Side-chain replacements in a minibinder against a YfiR family protein

The target was a YfiR family protein from Neptunomonas: MMSTLKTLKIGRHLPQRRALPRLTLILLAMLFMYHSTARAEEVSNPLDDIKSVYIFNFLSFIDWPEPQDDHYQLCIVAQRSMYERIAAVVSGEQIEGRPISMRMLESDIRGCHLVYWQAGMPISDAELAQLKASNALLVSDKNNFISNGVGMVAFETRGRKVRVAMNLTAMENAGFKVSSKLLRVVRIER

The starting minibinder had this sequence: MSERERRLKEEARRFYAARGVSLDDEAEVMEVKIPFYQEMKARGVSLQSAFAGFDAMLEEEERQ

Predicted starting complex, target first:
């Protein structure tokens, strides 16, 4: 009876001990492939990557109405994954010698140069009033963001493409100046 | 054009050639820009320098 080889099976689960290195290698390979797949999937999320690079472009190609601090402050209302994608783009970058700082936006909007509000993140009337009173560039991928008179810059998605729309009148009234390089590639709404 | 910008232009062309997108559609151009910028940033190249190299590549393609 090969089942009575329990001493071989149990006492000699040495193949299980030797299989432990193989199981460990398989588990490590699975964890590596999981992390690689997850990272590749995050890297290959082209809509969010495109939006993240545009956010950096806005800092580069828009002049703020008042020379300010020794840095740019990005204030983000988004899921963590989108926050991390924006951070991966701007981390270690400078705009004319000014570094870029980021934070999740909670209650205090002071010192924000750019506010990004991701679609699907709720906004209260109080938050909206604070944003309208701020000197920050207001950016979102919410539907009707710029047509509602609040927003300045909207991401518009059609299929797998991201387009940028700007309420140029609202931006000019707030004192922003937009580089012609950026104006050539955005949809202007007055 | 600086030697660094020339090298960055050649790198940008390699990324562009691999993808074959329309230069007339900014959204499609961004699909090439993303992996290029990610690679340049991983090498410690500023995005400002990477932009300059990519723009030089685009200008060369448009001069056709």
């Amino acid at each position: 009876m090969m089942s009575t080889l329990k001493t071989l099976k149990i006492g000699r689960h040495l193949p299980q001990r030797r299989a432990l290195p193989r199981l460990t290698l398989i588990l490590l390979a699975m964890l590596f492939m999981y992390h690689s797949t997850a990272r590749a999937e995050e890297v290959s999320n082209p809509l969010d990557d495109i939006k993240s690079v545009y956010i950096f472009n806005f800092l580069s190609f828009i002049d703020w109405p008042e020379p300010q601090d020794d840095h740019y402050q990005l204030c983000i209302v988004a899921q963590r994954s989108m926050y991390e994608r924006i951070a991966a783009v701007v981390s270690g970058e400078q705009i004319e010698g000014r570094p870029i700082s980021m934070r999740m936006l909670e209650s205090d909007i002071r010192g924000c140069h750019l506010v990004y509000w991701q679609a699907g993140m709720p906004i209260s009337d109080a938050e909206l009033a604070q944003l309208k009173a701020s000197n920050a560039l207001l950016v979102s991928d919410k539907n009707n963001f710029i047509s509602n008179g609040v927003g300045m810059v909207a991401f518009e998605t059609r299929g797998r493409k991201v387009r940028v729309a700007m309420n140029l009148t609202a931006m000019e009234n707030a004192g922003f100046k937009v580089s012609s390089k950026l104006l050539r590639v955005v949809r202007i709404e007055r | 054009m600086s030697e660094r910008e020339r090298r960055l232009k050649e790198e940008a062309r390699r990324f562009y050639a691999a993808r074959g997108v329309s230069l007339d559609d900014e959204a499609e151009v961004m699909e090439v820009k993303i992996p290029f910028y990610q690679e340049m940033k991983a090498r410690g190249v500023s995005l400002q320098s990477a932009f300059a190299g990519f723009d030089a590549m685009l200008e060369e393609e448009e001069r056709q």

All structures and effects on binding described here were computed, and none has been tested by experiment.

(1) Our model suggested that M30->L + V45->R hindered recognition of the target. In the starting design, our first parent, M30 on binder helix 2 lay against target I50, V53 and Y54, while the binder's loop residue V45 only grazed target E93. The variant could not be placed reliably on the target. Leucine may have fitted that nonpolar patch less well than flexible methionine, but the arginine could also have been responsible. We kept the parent.

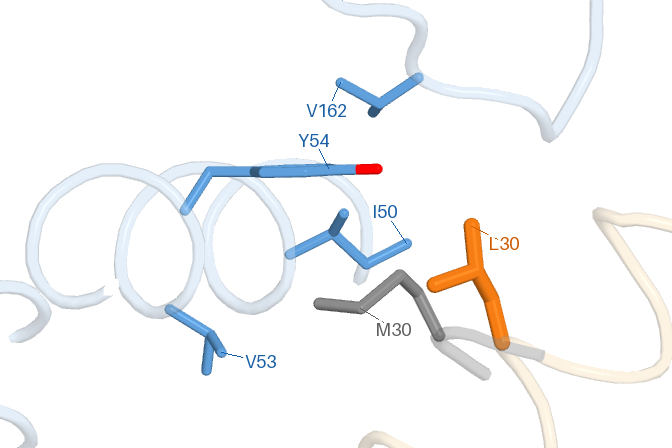
M30->L is shown near target I50, V53, Y54 and V162, with the old side chain in gray, the new one in orange and target residues in blue. Throughout, dashed lines are the polar contacts of just the one model drawn; the discussion ignores those that don't recur across predictions.

(2) Y37->L was evaluated for its effect on binding, and the prediction was favorable. This position on binder helix 2 rested against target V53 both before and after the replacement, so the contacts did not explain the gain. Perhaps a compact aliphatic side chain was easier to accommodate beside valine than a large ring with a hydroxyl group. This variant became the parent.

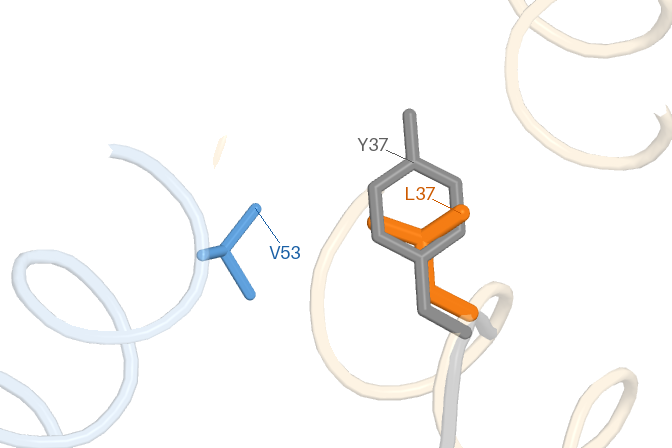
Y37->L is shown beside target V53.

(3) L47->R was predicted to render the binder far less potent at binding the target. In the parent, L47 on helix 3 nestled against target F56, V89 and E93, and its backbone made a hydrogen bond to E93. With arginine, no dependable binding arrangement emerged. The nearby glutamate might seem to invite a positive charge, but the phenylalanine and valine probably called for a nonpolar partner. Leucine stayed.

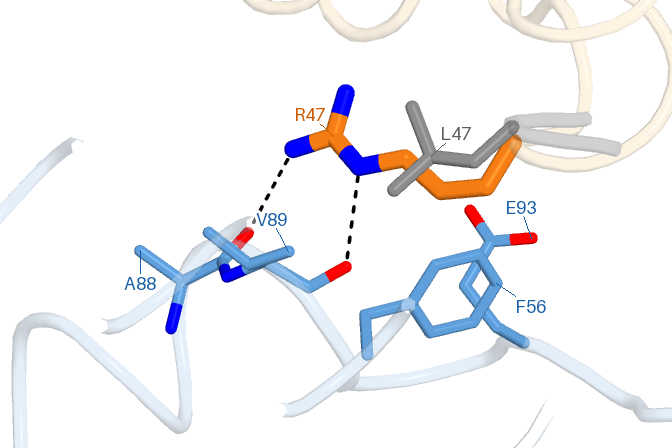
L47->R is shown with target F56, A88, V89 and E93.

(4) When E26->I was introduced into the parent, predicted binding was greatly weakened. E26, on binder helix 2, had made a hydrogen bond to target Y54 and leaned against target V185. The variant's position on the target was uncertain. Isoleucine could in principle suit a neighboring valine, but its side chain cannot accept a hydrogen bond, so losing the polar group was a plausible cause. We retained E26.

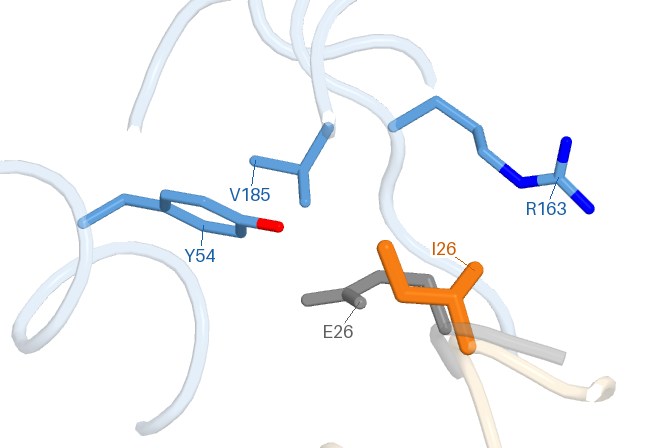
E26->I is shown near target Y54, R163 and V185, with the variant superimposed on the parent's pose.

(5) We assessed L47->R + M57->F, and the binder was expected to underperform the parent by a wide margin. Both positions lay on binder helix 3, where L47 met target F56, V89 and E93 and M57 had no consistent partner on the target. The model found no convincing complex. Since L47->R alone had already caused a large loss, we could say only that the added phenylalanine did not rescue it. Neither replacement was kept.

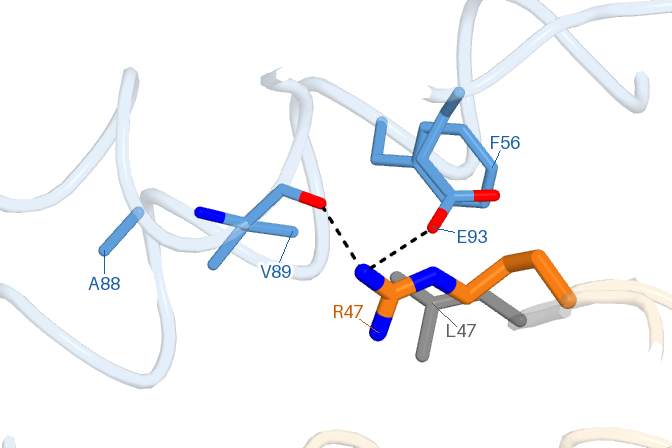
L47->R, one of the paired replacements, is shown with target F56, A88, V89 and E93.

(6) Our model suggested that M30->I severely hindered recognition of the target. In this parent, binder M30 touched target I50 and Y54, whereas the isoleucine variant had no well-defined placement. Both side chains are hydrophobic, which pointed to shape as the issue. Methionine is long and unbranched, and it may have reached this surface in a way that isoleucine, and possibly the earlier leucine, could not. Methionine remained.

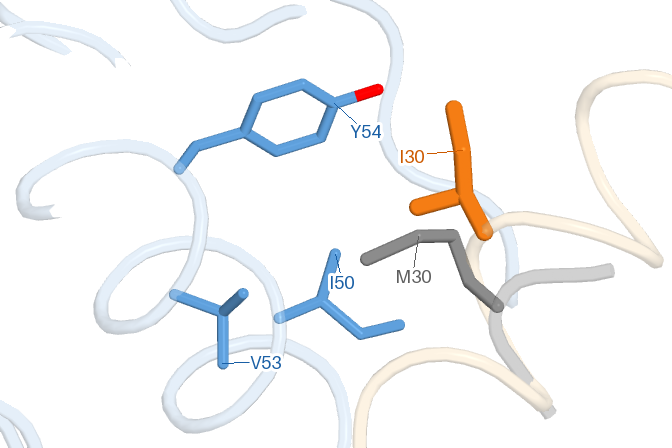
M30->I is shown beside target I50, V53 and Y54.

(7) K41->L rendered the binder much less potent in the binding prediction. From binder helix 2, K41 had donated hydrogen bonds to the backbone of target V89 and S91, lain against V89 and formed a salt bridge with target E93. Leucine offered hydrocarbon but no charged amino group, and the variant could not be positioned with confidence. The loss of those polar interactions was the likely reason, and the parent stood.

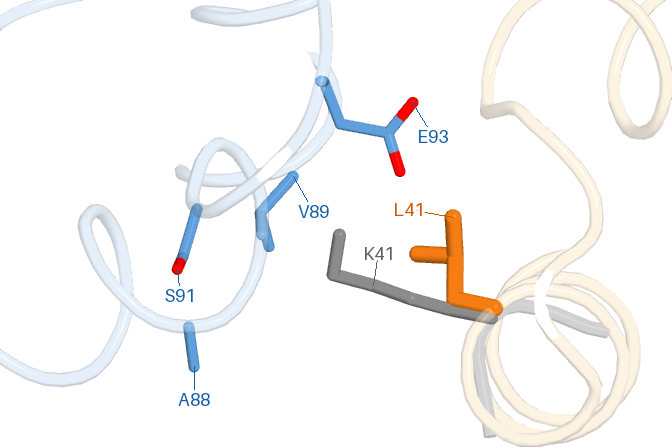
K41->L is shown near target A88, V89, S91 and E93, with the variant overlaid on the parent's pose.

(8) When V21->I + Q48->R was introduced into the parent, modeled binding was sharply weakened. V21, in a binder loop, had no lasting contact with the target, and Q48 on helix 3 only brushed target F56, S60, Q94, I95 and E96. Even so, the variant gave no trustworthy complex. Such light contacts did not explain so large a loss, and we could not assign it to either replacement. Both were dropped.

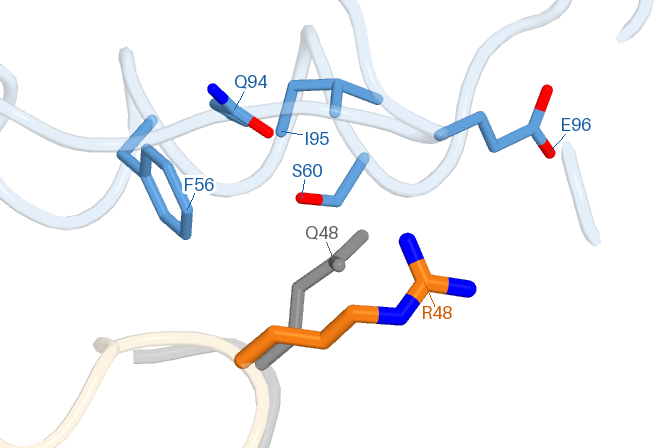
Q48->R is shown with target F56, S60, Q94, I95 and E96.

(9) We assessed L47->K, and the binder fell far short of the parent in predicted binding. Binder L47 had sat against target F56, V89 and E93, but with lysine there was no reliable placement from which to read new contacts. Lysine is slimmer than arginine and fared similarly, supporting the inference that this largely nonpolar site disfavored charge. The parent was unchanged.

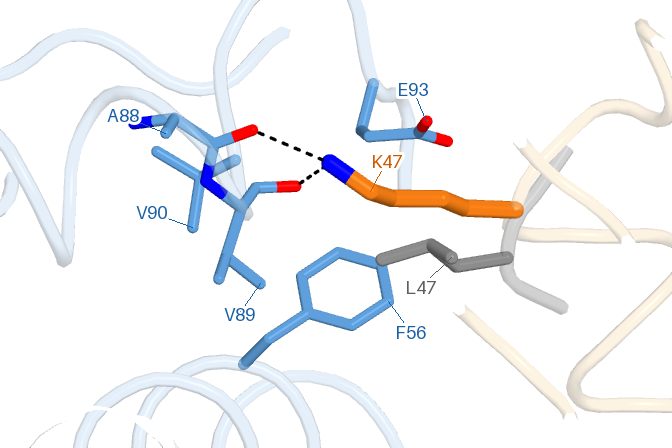
L47->K is shown among target F56, A88, V89, V90 and E93.

(10) Our model suggested that K41->Y + S46->Q strongly hindered recognition of the target. Binder K41 had engaged the backbone of target V89 and S91 and the charge of E93, while S46, in a binder loop, only skimmed E93. How the variant would sit remained unresolved. Tyrosine cannot reproduce lysine's salt bridge, making it the likelier cause, although the glutamine was never tested alone. We carried neither forward.

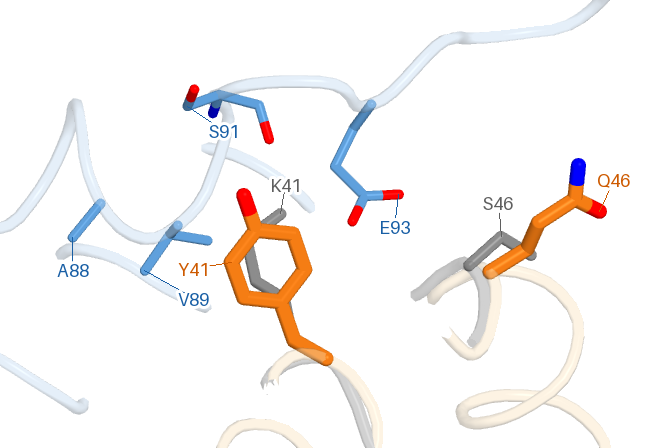
K41->Y + S46->Q is shown near target A88, V89, S91 and E93, with the variant superimposed on the parent's pose.

(11) A27->D was evaluated for its effect on binding, and the computed call was unfavorable. A27, on binder helix 2, had rested against target K161. Aspartate kept that contact and added a salt bridge to target R163, so the contacts alone did not account for the loss. The cost of stripping water from the carboxylate, or aspartate's weaker preference for a helix, may have outweighed the new pairing. Alanine stayed.

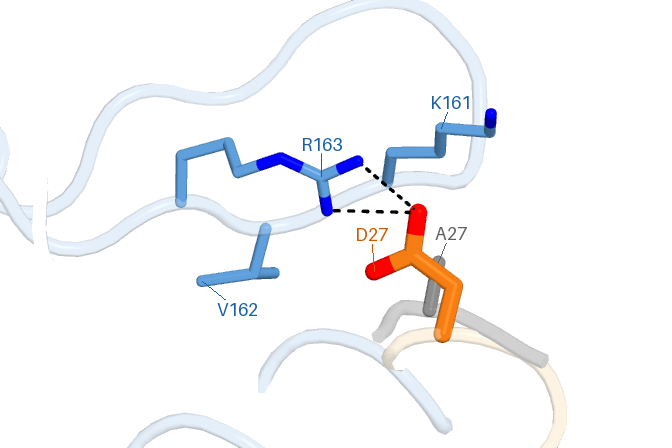
A27->D is shown beside target K161, V162 and R163.

(12) K41->R was predicted to render the binder far less potent at binding the target. Although the positive charge was preserved, the model no longer settled on a complex. Lysine's compact amino group had reached target E93 and the backbone of V89 and S91 all at once, and arginine's broad, flat end may not have fitted there. Together with the leucine and tyrosine variants, this suggested that both charge and geometry mattered. We kept K41.

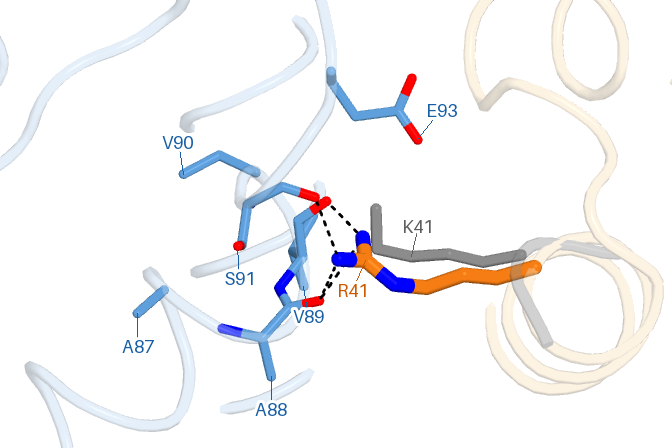
K41->R is shown with target A87, A88, V89, V90, S91 and E93.

(13) When E26->I + L47->I was introduced into the parent, computed binding was much weaker. Binder E26 had contacted target Y54 and V185, and binder L47 had contacted target F56, V89 and E93. The variant's placement was too uncertain to say what survived. Because E26->I had been very damaging by itself, the pair told us little about isoleucine at position 47. Both replacements were set aside.

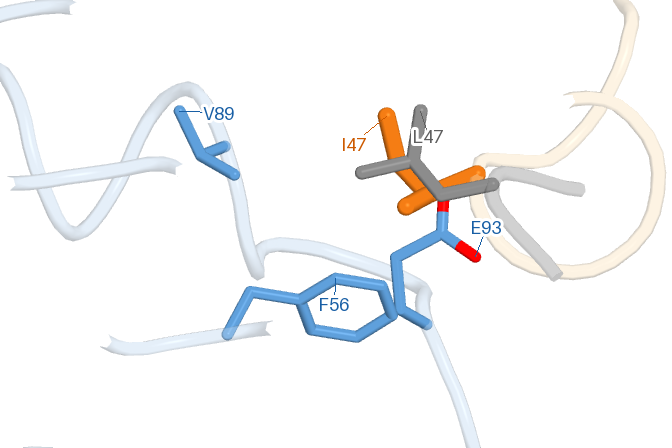
L47->I is shown near target F56, V89 and E93.

(14) We assessed F51->Q, and the binder was predicted to outperform the parent. On binder helix 3, F51 had lain against target V53, F56 and N57. Glutamine instead made a hydrogen bond to N57, while binder K41 and L47 both lost their packing against target V89. Pairing one amide with another apparently suited this spot better than covering it with an aromatic ring, despite the lost packing. This variant, which also carried L37, became the parent.

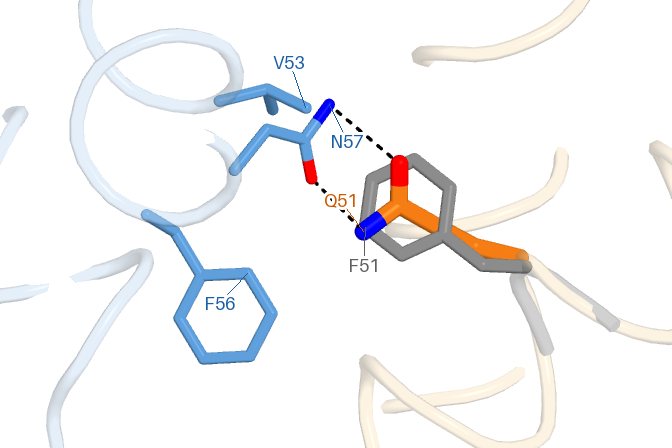
F51->Q is shown beside target V53, F56 and N57.

(15) Our model suggested that E31->D + Q38->L greatly enhanced recognition of the target. On binder helix 2, E31 had made only glancing contact with target R160, and Q38 with target D49. Now D31 lay against target K161 and formed salt bridges with K161 and R163, while L38 pressed against target D49 and V53. The binder also shifted: its E26 gained packing and a salt bridge with target R184, and its A27 met target R163. In exchange, binder M30, I34 and L37 lost contact with target I50, D49 and V53, respectively. Better charge pairing, new nonpolar contact and the shift may all have contributed, and neither replacement could be credited alone. Both passed into the new parent.

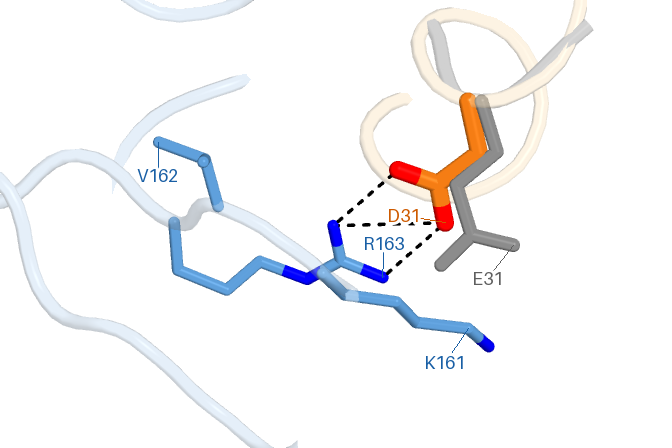
E31->D is shown near target K161, V162 and R163, with the previous binder overlaid on the new pose.

(16) L47->D was evaluated for its effect on binding, and the prediction was unfavorable. In this parent, binder L47 again touched target V89 as well as F56 and E93. Aspartate retained the F56 contact and the backbone hydrogen bond to E93, but gave up packing against V89 and E93. Elsewhere, binder K41 regained packing with target V89, and binder Q51 lost contact with target F61. A short, charged side chain probably covered this patch poorly and may also have repelled E93. Leucine was retained.

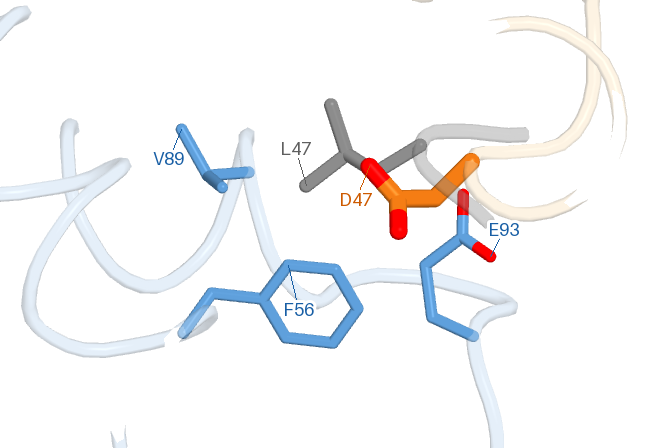
L47->D is shown with target F56, V89 and E93.

The best design overall was variant 15, which carried E31->D + Y37->L + Q38->L + F51->Q. It ranked far above the start in predicted binding, and its interface was modeled with confidence.

Its sequence was: MSERERRLKEEARRFYAARGVSLDDEAEVMDVKIPFLLEMKARGVSLQSAQAGFDAMLEEEERQ

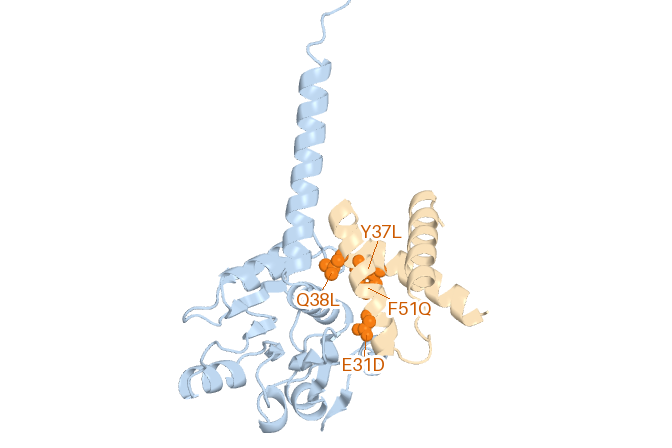
The whole final complex is shown with the target in pale blue, the binder in pale orange and the side chains that differ from the start as orange spheres.

So what did this target want from a binder? Along binder helix 2, the predictions favored a nonpolar face, with M30 against target Y54 and V185, I34 against target I50, V53 and Y54, and L38 against target D49 and V53. Leucine was also preferred to tyrosine at binder position 37. Beside that face, they favored acids opposite the target's basic residues, with E26 meeting target R184 and D31 meeting target K161 and R163, although D31 and L38 were only tested together. Further along the binder, they favored lysine at 41 for the target's backbone and E93, leucine at 47 for target F56 and V89, and glutamine at 51 for a hydrogen bond to target N57.

The predictions argued against a charge of either sign at binder position 47, isoleucine at 26, leucine at 41, and aspartate in place of the small alanine at 27, even with its extra salt bridge. They also discouraged treating similar side chains as interchangeable, since both M30->I and K41->R brought large predicted losses.